Designing a minibinder against a Clostridium DUF3783 domain-containing protein

Target, a DUF3783 domain-containing protein from Clostridium: MSDLNDKLLITYGLTNEEIDKLNEVFKNKVSKECIVIKDGMAKFKMKEIILGNEGNEGVEELPKEKVIIFNGLANSSLQNAIKAVRNNLEDKPILAAITPVSINWSFKFLLEHLIEEKKRFSK

Starting binder: NMSDEEFDELVKKVFEKAKEIYLKKGGSEKDADEFYKYIKNSPSFKIIMIFLIAESPDDVDESKVKKMLEYLEEFVKSKQ

A model of the two together, with the target as the first chain:
Amino acid sequence: MSDLNDKLLITYGLTNEEIDKLNEVFKNKVSKECIVIKDGMAKFKMKEIILGNEGNEGVEELPKEKVIIFNGLANSSLQNAIKAVRNNLEDKPILAAITPVSINWSFKFLLEHLIEEKKRFSK
Amino acid sequence: NMSDEEFDELVKKVFEKAKEIYLKKGGSEKDADEFYKYIKNSPSFKIIMIFLIAESPDDVDESKVKKMLEYLEEFVKSKQ
């Protein structure tokens, strides 16, 4: 059963090998295996995705970026989670955490926001 | 361990010190306040602030303030 407060890694654009590595590293630290976002989920709100909605609303042309979004981790756990990702993946995905505001954003809006932010602040 | 509320309060304290410096350098209060609203709602700045704060959670130190000021100045520059 899914809950908005579940401890989760939500991923986009990662390889199967990277997802497998994350599932191994976080096995006992999160509520379930990574949620893997597909392009067809672009218009769903993040809260719908967290609750397990995996619908497909056609084809969306999304920017090709690697993203990991954390949900439900207290700040001390989040610090450790970020370190674990950085120590275990060679590529450096964009990292983010769900907030009370962003939980209501569509994944497309969130992704575009993260990319704009990366450009604005030089990484 | 710091509660999320304590974390938010420390981020606010670091920001207020950076804002003070920014205003003394001739910066706009409106722009500084817009920046604070932006980072408070930003999912990626949550990550950045966790690392900034976690290194010395009991203290508003010069390096935290300097880094926050750098972000503020970059935010204002990138507006146009």
């Amino acid at each position: 059963m899914s809950d908005l407060n579940d401890k989760l890694l939500i991923t986009y654009g990662l390889t199967n090998e990277e997802i497998d590595k994350l599932n191994e590293v976080f096995k006992n630290k999160v509520s379930k295996e990574c949620i893997v976002i597909k392009d067809g989920m672009a218009k769903f709100k993040m809260k719908e995705i967290i609750l397990g909605n995996e619908g497909n609303e056609g084809v969306e042309e999304l920017p090709k970026e690697k993203v990991i979004i954390f949900n439900g981790l207290a700040n001390s756990s989040l610090q450790n989670a970020i370190k674990a990702v950085r120590n275990n993946l060679e590529d450096k995905p964009i990292l983010a955490a769900i907030t009370p505001v962003s939980i209501n954003w569509s994944f497309k809006f969130l992704l575009e926001h993260l990319i704009e932010e990366k450009k604005r602040f030089s990484k | 361990n710091m509660s999320d509320e304590e974390f938010d309060e420390l981020v606010k304290k670091v920001f207020e010190k950076a804002k003070e410096i920014y205003l003394k350098k001739g910066g706009s209060e409106k722009d500084a306040d817009e920046f604070y609203k932006y980072i408070k709602n930003s999912p990626s700045f949550k990550i950045i602030m966790i690392f900034l704060i976690a290194e010395s959670p009991d203290d508003v130190d010069e390096s935290k303030v300097k880094k926050m000021l750098e972000y503020l100045e970059e935010f204002v520059k990138s507006k146009q």

All structures and outcomes here are computed predictions, plausible but not verified by measurement.

Variant 1. What is the impact of A54P/E74S on this binder's binding strength? Prediction: It is essentially unaffected. Proline at binder position 54, in helix 3, gives up alanine's contact with target Q79, but the binder's F51 now touches that residue. In helix 4, S74 rests against target F121 as the glutamate did, joined by binder Y71. The starting design remains the running best.

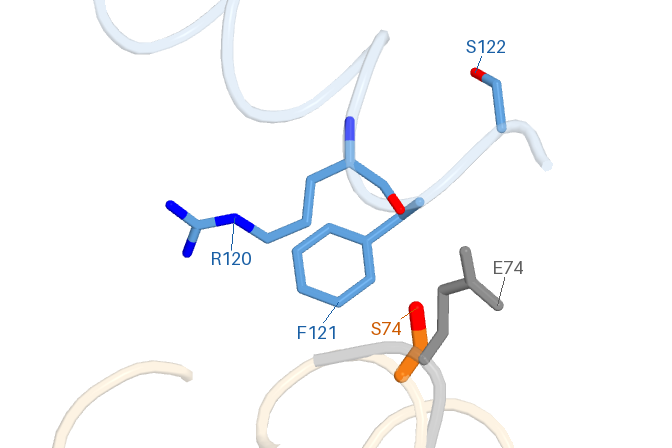
Close-up of E74S near target R120, F121 and S122, with the old side chain gray, the new one orange and target residues blue. These views use one predicted model apiece and draw its polar contacts as dashes; some don't hold up in repeat predictions, and the text doesn't count them.

Variant 2. What is the expected binding outcome of E74R/S78R? Prediction: Probably unchanged binding. Both arginines lie in helix 4. R74 keeps the contact with target F121 and adds a hydrogen bond to its backbone, while R78 trades serine's bond to target R120 for one to the K119 backbone. Extra polar contacts may do little more than replace water here. Neither mutation is kept.

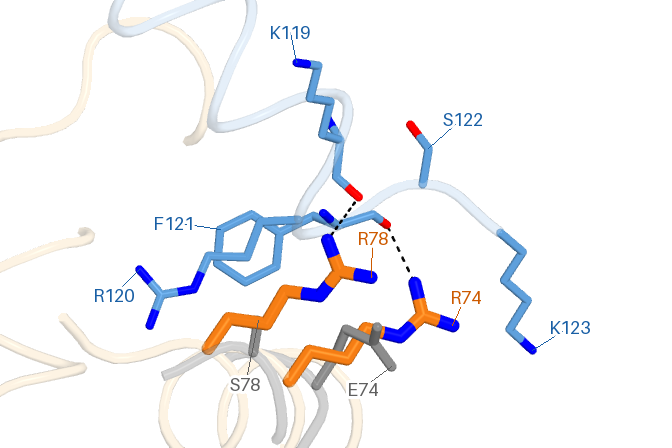
E74R/S78R beside target residues K119 to K123.

Variant 3. What does D4V do to binding? Prediction: It weakens binding. The binder's D4, in helix 1, hydrogen-bonds to target N75, which a valine side chain cannot do. Binder F7 also loses touch with N75, and binder K46 with target L78. The aspartate seems to anchor this edge of the interface, and it stays.

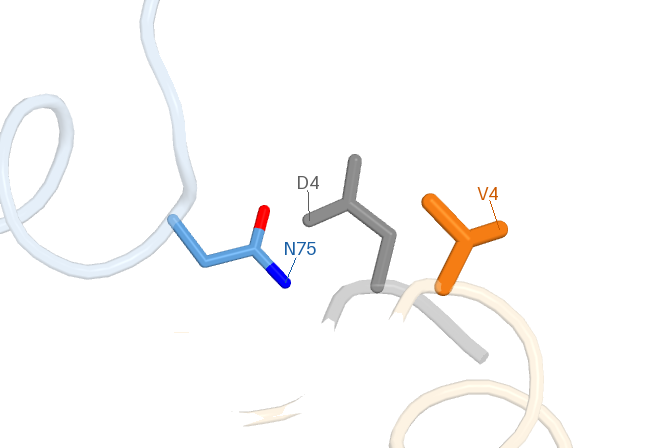
D4V beside target N75.

Variant 4. Would one anticipate the D4T/F45Y variant to bind less well than the running best? Prediction: Yes, much weaker binding is anticipated. Threonine fails to keep the bond to target N75. In helix 3, F45 lay against target E117 and F121, whereas tyrosine, with its added hydroxyl, finds no lasting contact. Either loss could matter, and the variant is dropped.

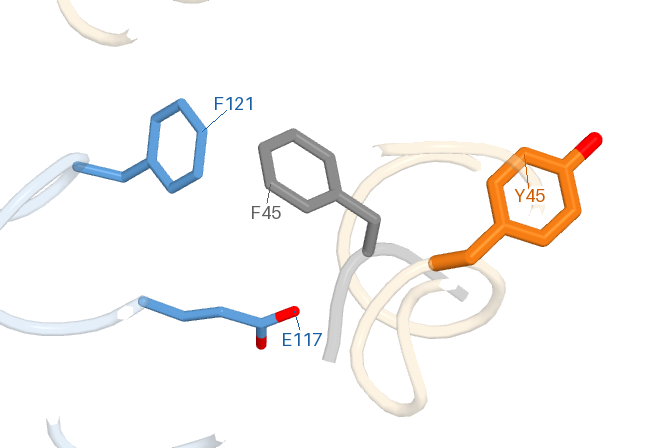
F45Y near target E117 and F121.

Variant 5. How does I48R/I50V affect binding strength? Prediction: Binding strength increases. In helix 3, I48 had no stable contact, but the longer arginine donates a hydrogen bond to the backbone of target S122. The smaller V50 keeps target L78 and Q79 and exchanges N75 for I82. Binder K67 and E74 also gain bonds to the target's C-terminal tail. Securing that tail may help, though the mutations' shares cannot be separated. This becomes the running best.

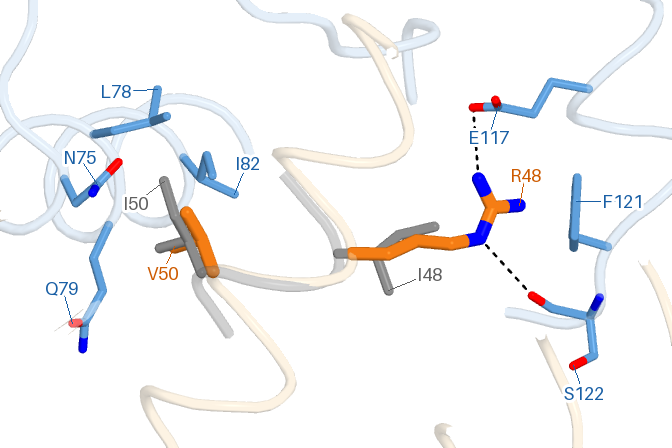
I48R/I50V with target N75, L78, Q79, I82, E117, F121 and S122.

Variant 6. What binding outcome is expected from A54D? Prediction: Probably little change. Alanine simply touches target Q79, while aspartate adds a hydrogen bond to it and a salt bridge to target K83. The charges match, but the cost of shedding water may cancel the benefit. A54 stays.

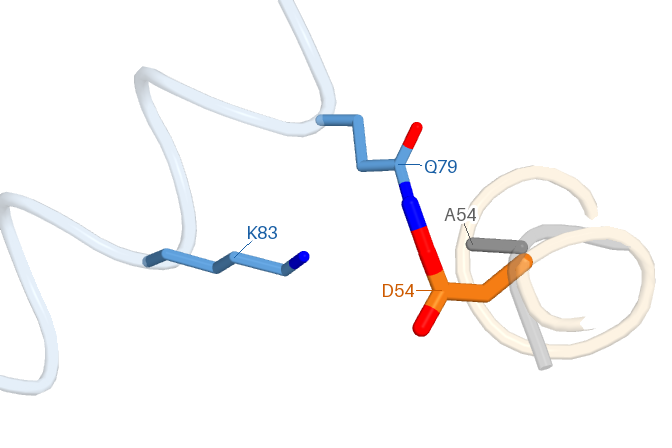
A54D beside target Q79 and K83.

Variant 7. What does D8L/F45Y do to binding? Prediction: It weakens binding greatly. D8, in helix 1, only grazed target N75, and leucine makes no lasting contact. Y45 keeps target F121 but loses E117, and binder R48 and K67 let go of target S122. Tyrosine at 45 has now appeared in two poor variants, which makes it suspect, although it is never tried alone. Both mutations are discarded.

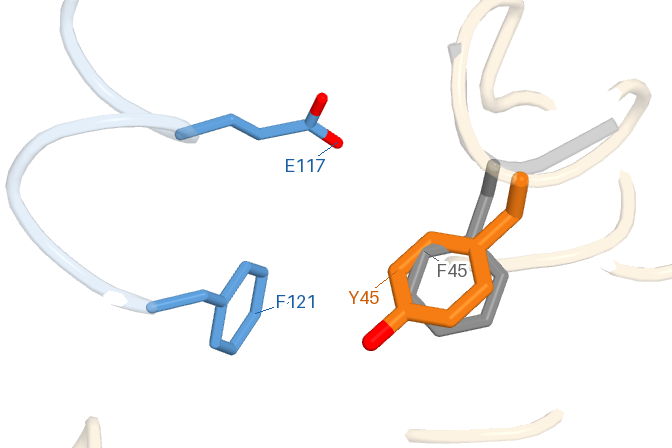
F45Y with target E117 and F121.

Variant 8. Would one anticipate weaker binding from R48M/A54Q than from the running best? Prediction: Yes, weaker binding is anticipated. Methionine cannot replace arginine's hydrogen bond to the target's S122 backbone, and the tail bonds from binder K67 and E74 vanish too. Q54 merely brushes target Q79 and K83. Since position 54 tolerates other changes, losing R48 is the likelier cause. The running best stands.

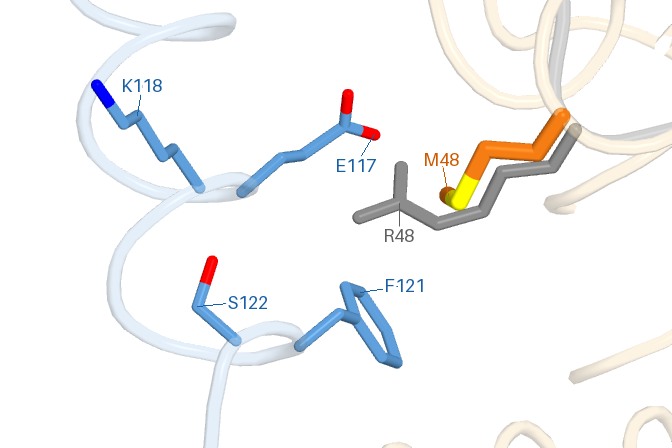
R48M near target E117, K118, F121 and S122.

Variant 9. What is the impact of N41E/F45L on binding strength? Prediction: Binding strength increases. In helix 2, E41 keeps asparagine's backbone bond to target T99 and its contact with V101. L45 retains target F121 but leaves E117. Nearby, binder Y38 gains a hydrogen bond to target R120, binder P43 reaches target L114, and binder R48 settles against F121. A smaller hydrophobic side chain may let these neighbours fit more closely, though E41 could also contribute. Both mutations join the running best.

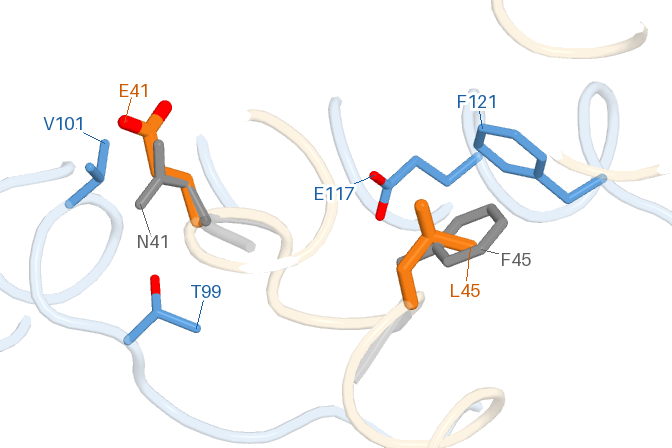
N41E/F45L with target T99, V101, E117 and F121.

Variant 10. What is the expected binding outcome of E41Q/L45N? Prediction: Probably greatly diminished binding. Q41 loses target T99 and V101, and N45 leaves target F121, only skimming L95 and A96. The new contacts of binder Y38 and P43 also disappear. A polar amide is probably a poor substitute for leucine beside an aromatic ring, but the blame may be shared. E41 and L45 stay.

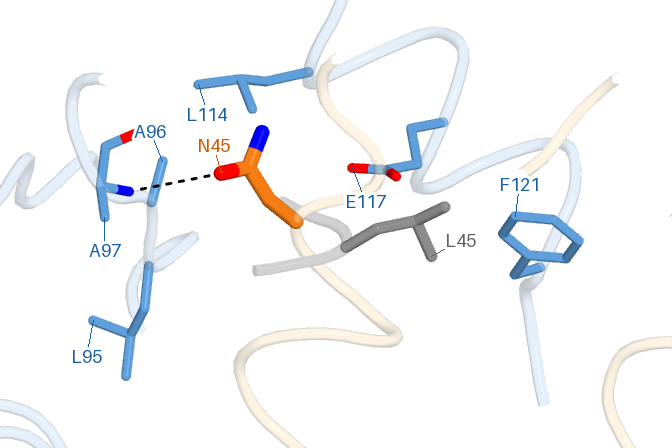
L45N near target L95, A96, A97, L114, E117 and F121.

Variant 11. What does S44T/Y71R do to binding? Prediction: It weakens binding. At the start of helix 3, T44 keeps serine's hydrogen bond to target E117 and adds a backbone bond. In helix 4, R71 gives up tyrosine's packing against target F121 for bonds to S122 and K123. Binder K67 loses its bond to S122, and binder P43 its contact with target S102. The new bonds may not repay the lost packing, and the pair is dropped.

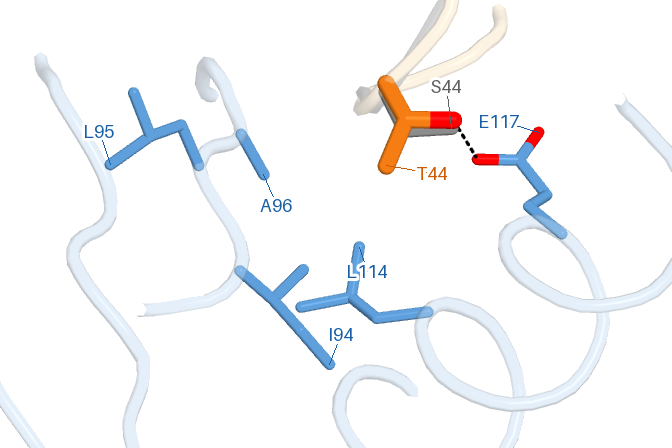
S44T near target I94, L95, A96, L114 and E117.

Variant 12. Would one anticipate the L45W/E74Q variant to bind less well than the running best? Prediction: Yes, far weaker binding is anticipated. W45 still touches target F121, and Q74 bonds to that residue's backbone in place of glutamate's bonds to S122. Binder Y38 loses target R120, and binder P43 loses target L114. Position 74 accepted other residues earlier, so crowding by tryptophan is a plausible cause, though those variants lacked the present tail bonds. Neither mutation is kept.

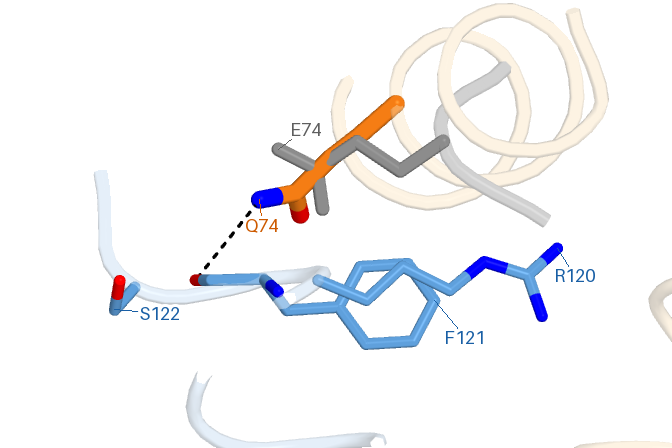
E74Q beside target R120, F121 and S122.

Variant 13. How does S42K/K67Y affect binding strength? Prediction: Binding strength falls sharply. S42, in the loop before helix 3, hydrogen-bonded to target E117, and K67, in helix 4, to target S122 and the K123 backbone. The variant cannot be placed reliably on the target, so its contacts offer no explanation. Lysine may be too long for the serine's spot despite its suitable charge. The running best stands.

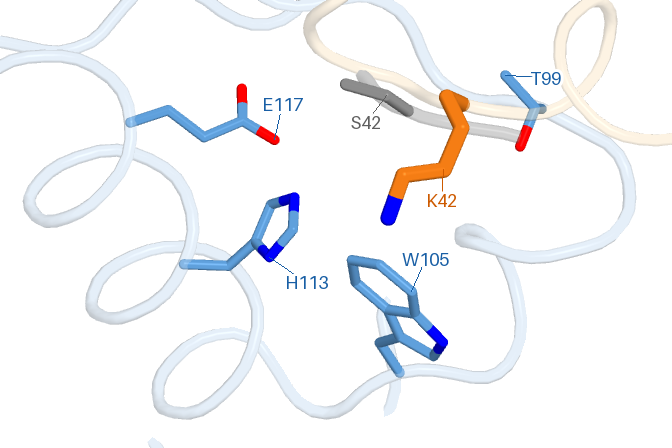
S42K near target T99, W105, H113 and E117.

Variant 14. What binding outcome is expected from N1K? Prediction: Probably unchanged binding. The binder's N-terminal asparagine touches target S76, and lysine does not hold that contact. This peripheral touch apparently contributes little. N1 stays.

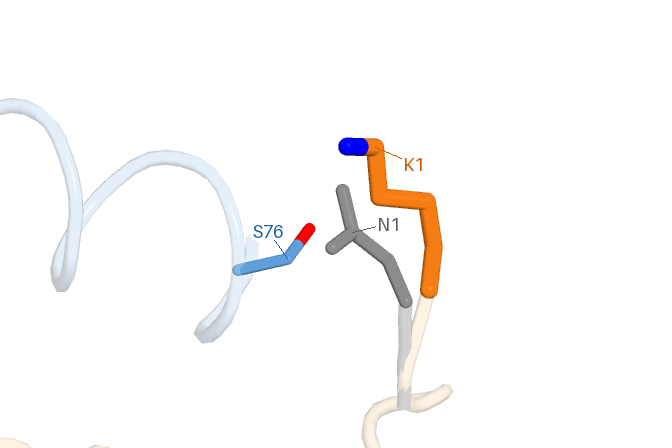
N1K beside target S76.

Variant 15. What does D4K/S78T do to binding? Prediction: It weakens binding severely. D4 rested against target A74 and bonded to the side chain and backbone of N75, which lysine hardly reaches. T78 preserves serine's contacts with target R120, although binder Y38 loses its bond there. Given the result for D4V, removing the aspartate is the likelier problem. The variant is dropped.

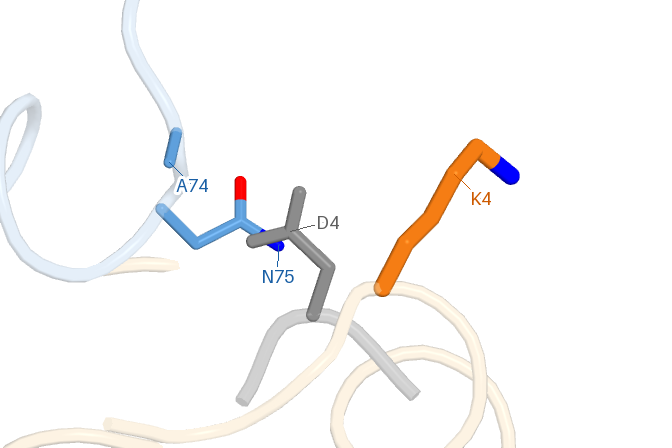
D4K beside target A74 and N75.

Variant 16. Would one anticipate weaker binding from F51E than from the running best? Prediction: No; one would anticipate better binding. F51, in helix 3, lay against target I82. Glutamate keeps that contact and adds a salt bridge to target R86. Its short hydrocarbon stem and charged tip seem well suited to a hydrophobic residue with an arginine beside it. F51E joins the running best.

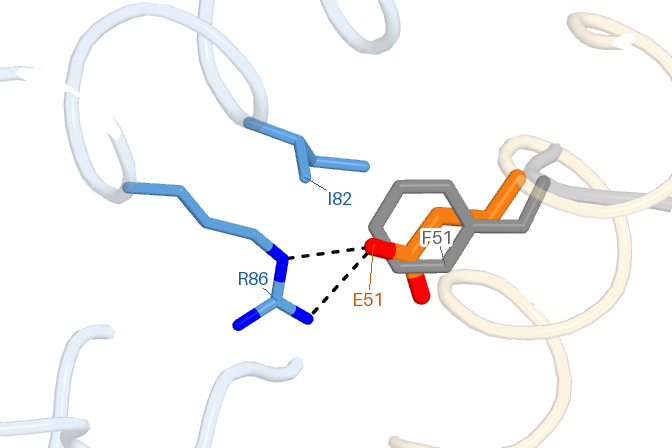
F51E beside target I82 and R86.

Variant 17. What is the impact of L72M/F75W on binding strength? Prediction: It is about the same. In helix 4, position 72 stays clear of the target with either residue, and W75 lies against target F121 as phenylalanine did. Binder Y38 loses F121, and binder R48 loses its bonds to the tail backbone. The contacts do not explain why this costs so little. Neither mutation is kept.

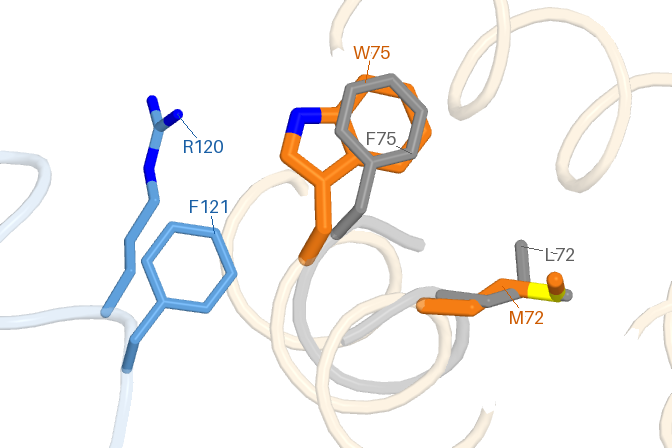
L72M/F75W with target R120 and F121.

Variant 18. What is the expected binding outcome of L23I/K25E? Prediction: Probably unchanged binding. These helix 1 positions make no stable target contact before or after, so even a charge reversal has little to act on. Only the touch between binder N1 and target S76 is lost. The running best stands.

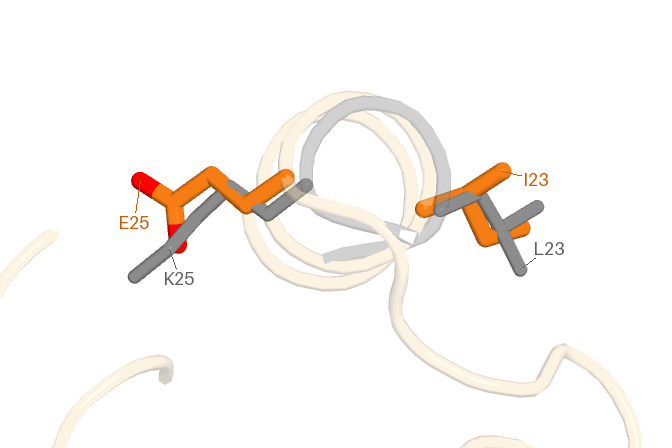
L23I/K25E, with no target residue near enough to be drawn.

The overall best is variant 16, which carries N41E/F45L/I48R/I50V/F51E. It is predicted to bind far better than the starting design, with a confidently modelled interface.

Final binder: NMSDEEFDELVKKVFEKAKEIYLKKGGSEKDADEFYKYIKESPSLKIRMVELIAESPDDVDESKVKKMLEYLEEFVKSKQ

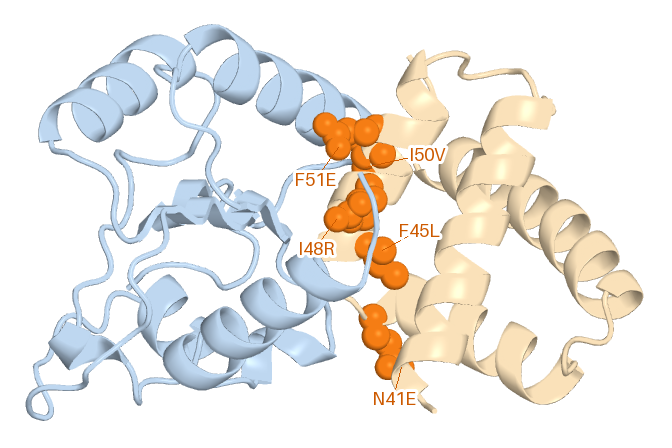
The final complex, with the target pale blue, the binder pale orange and the side chains that differ from the start as orange spheres.

The predictions favor a binder with a hydrophobic centre and well-placed polar groups around it. Binder P43 sits among target W105, L110, H113 and L114, while I47 and V50 cover the patch around target L78 and I82. P43 and I47 are never varied, so their importance is inferred from contacts alone. Target F121 is surrounded by the binder's aromatic Y38, Y71 and F75, together with leucine at 45.

Around that centre, the predictions favor aspartate at binder position 4 for target N75 and glutamate at 51 for target R86, the preferences that single mutations establish. They also support arginine at 48, with K67 and E74, along the target's tail, and the small S42 and S44 facing target E117, although this evidence comes from paired mutations.

They argue against replacing D4, against tyrosine, tryptophan or asparagine at 45, and against combining bulky residues at 42 and 67. Changes at binder positions 1, 23 and 25 offer little, and an added hydrogen bond or salt bridge, as at 54, does not by itself promise better predicted binding.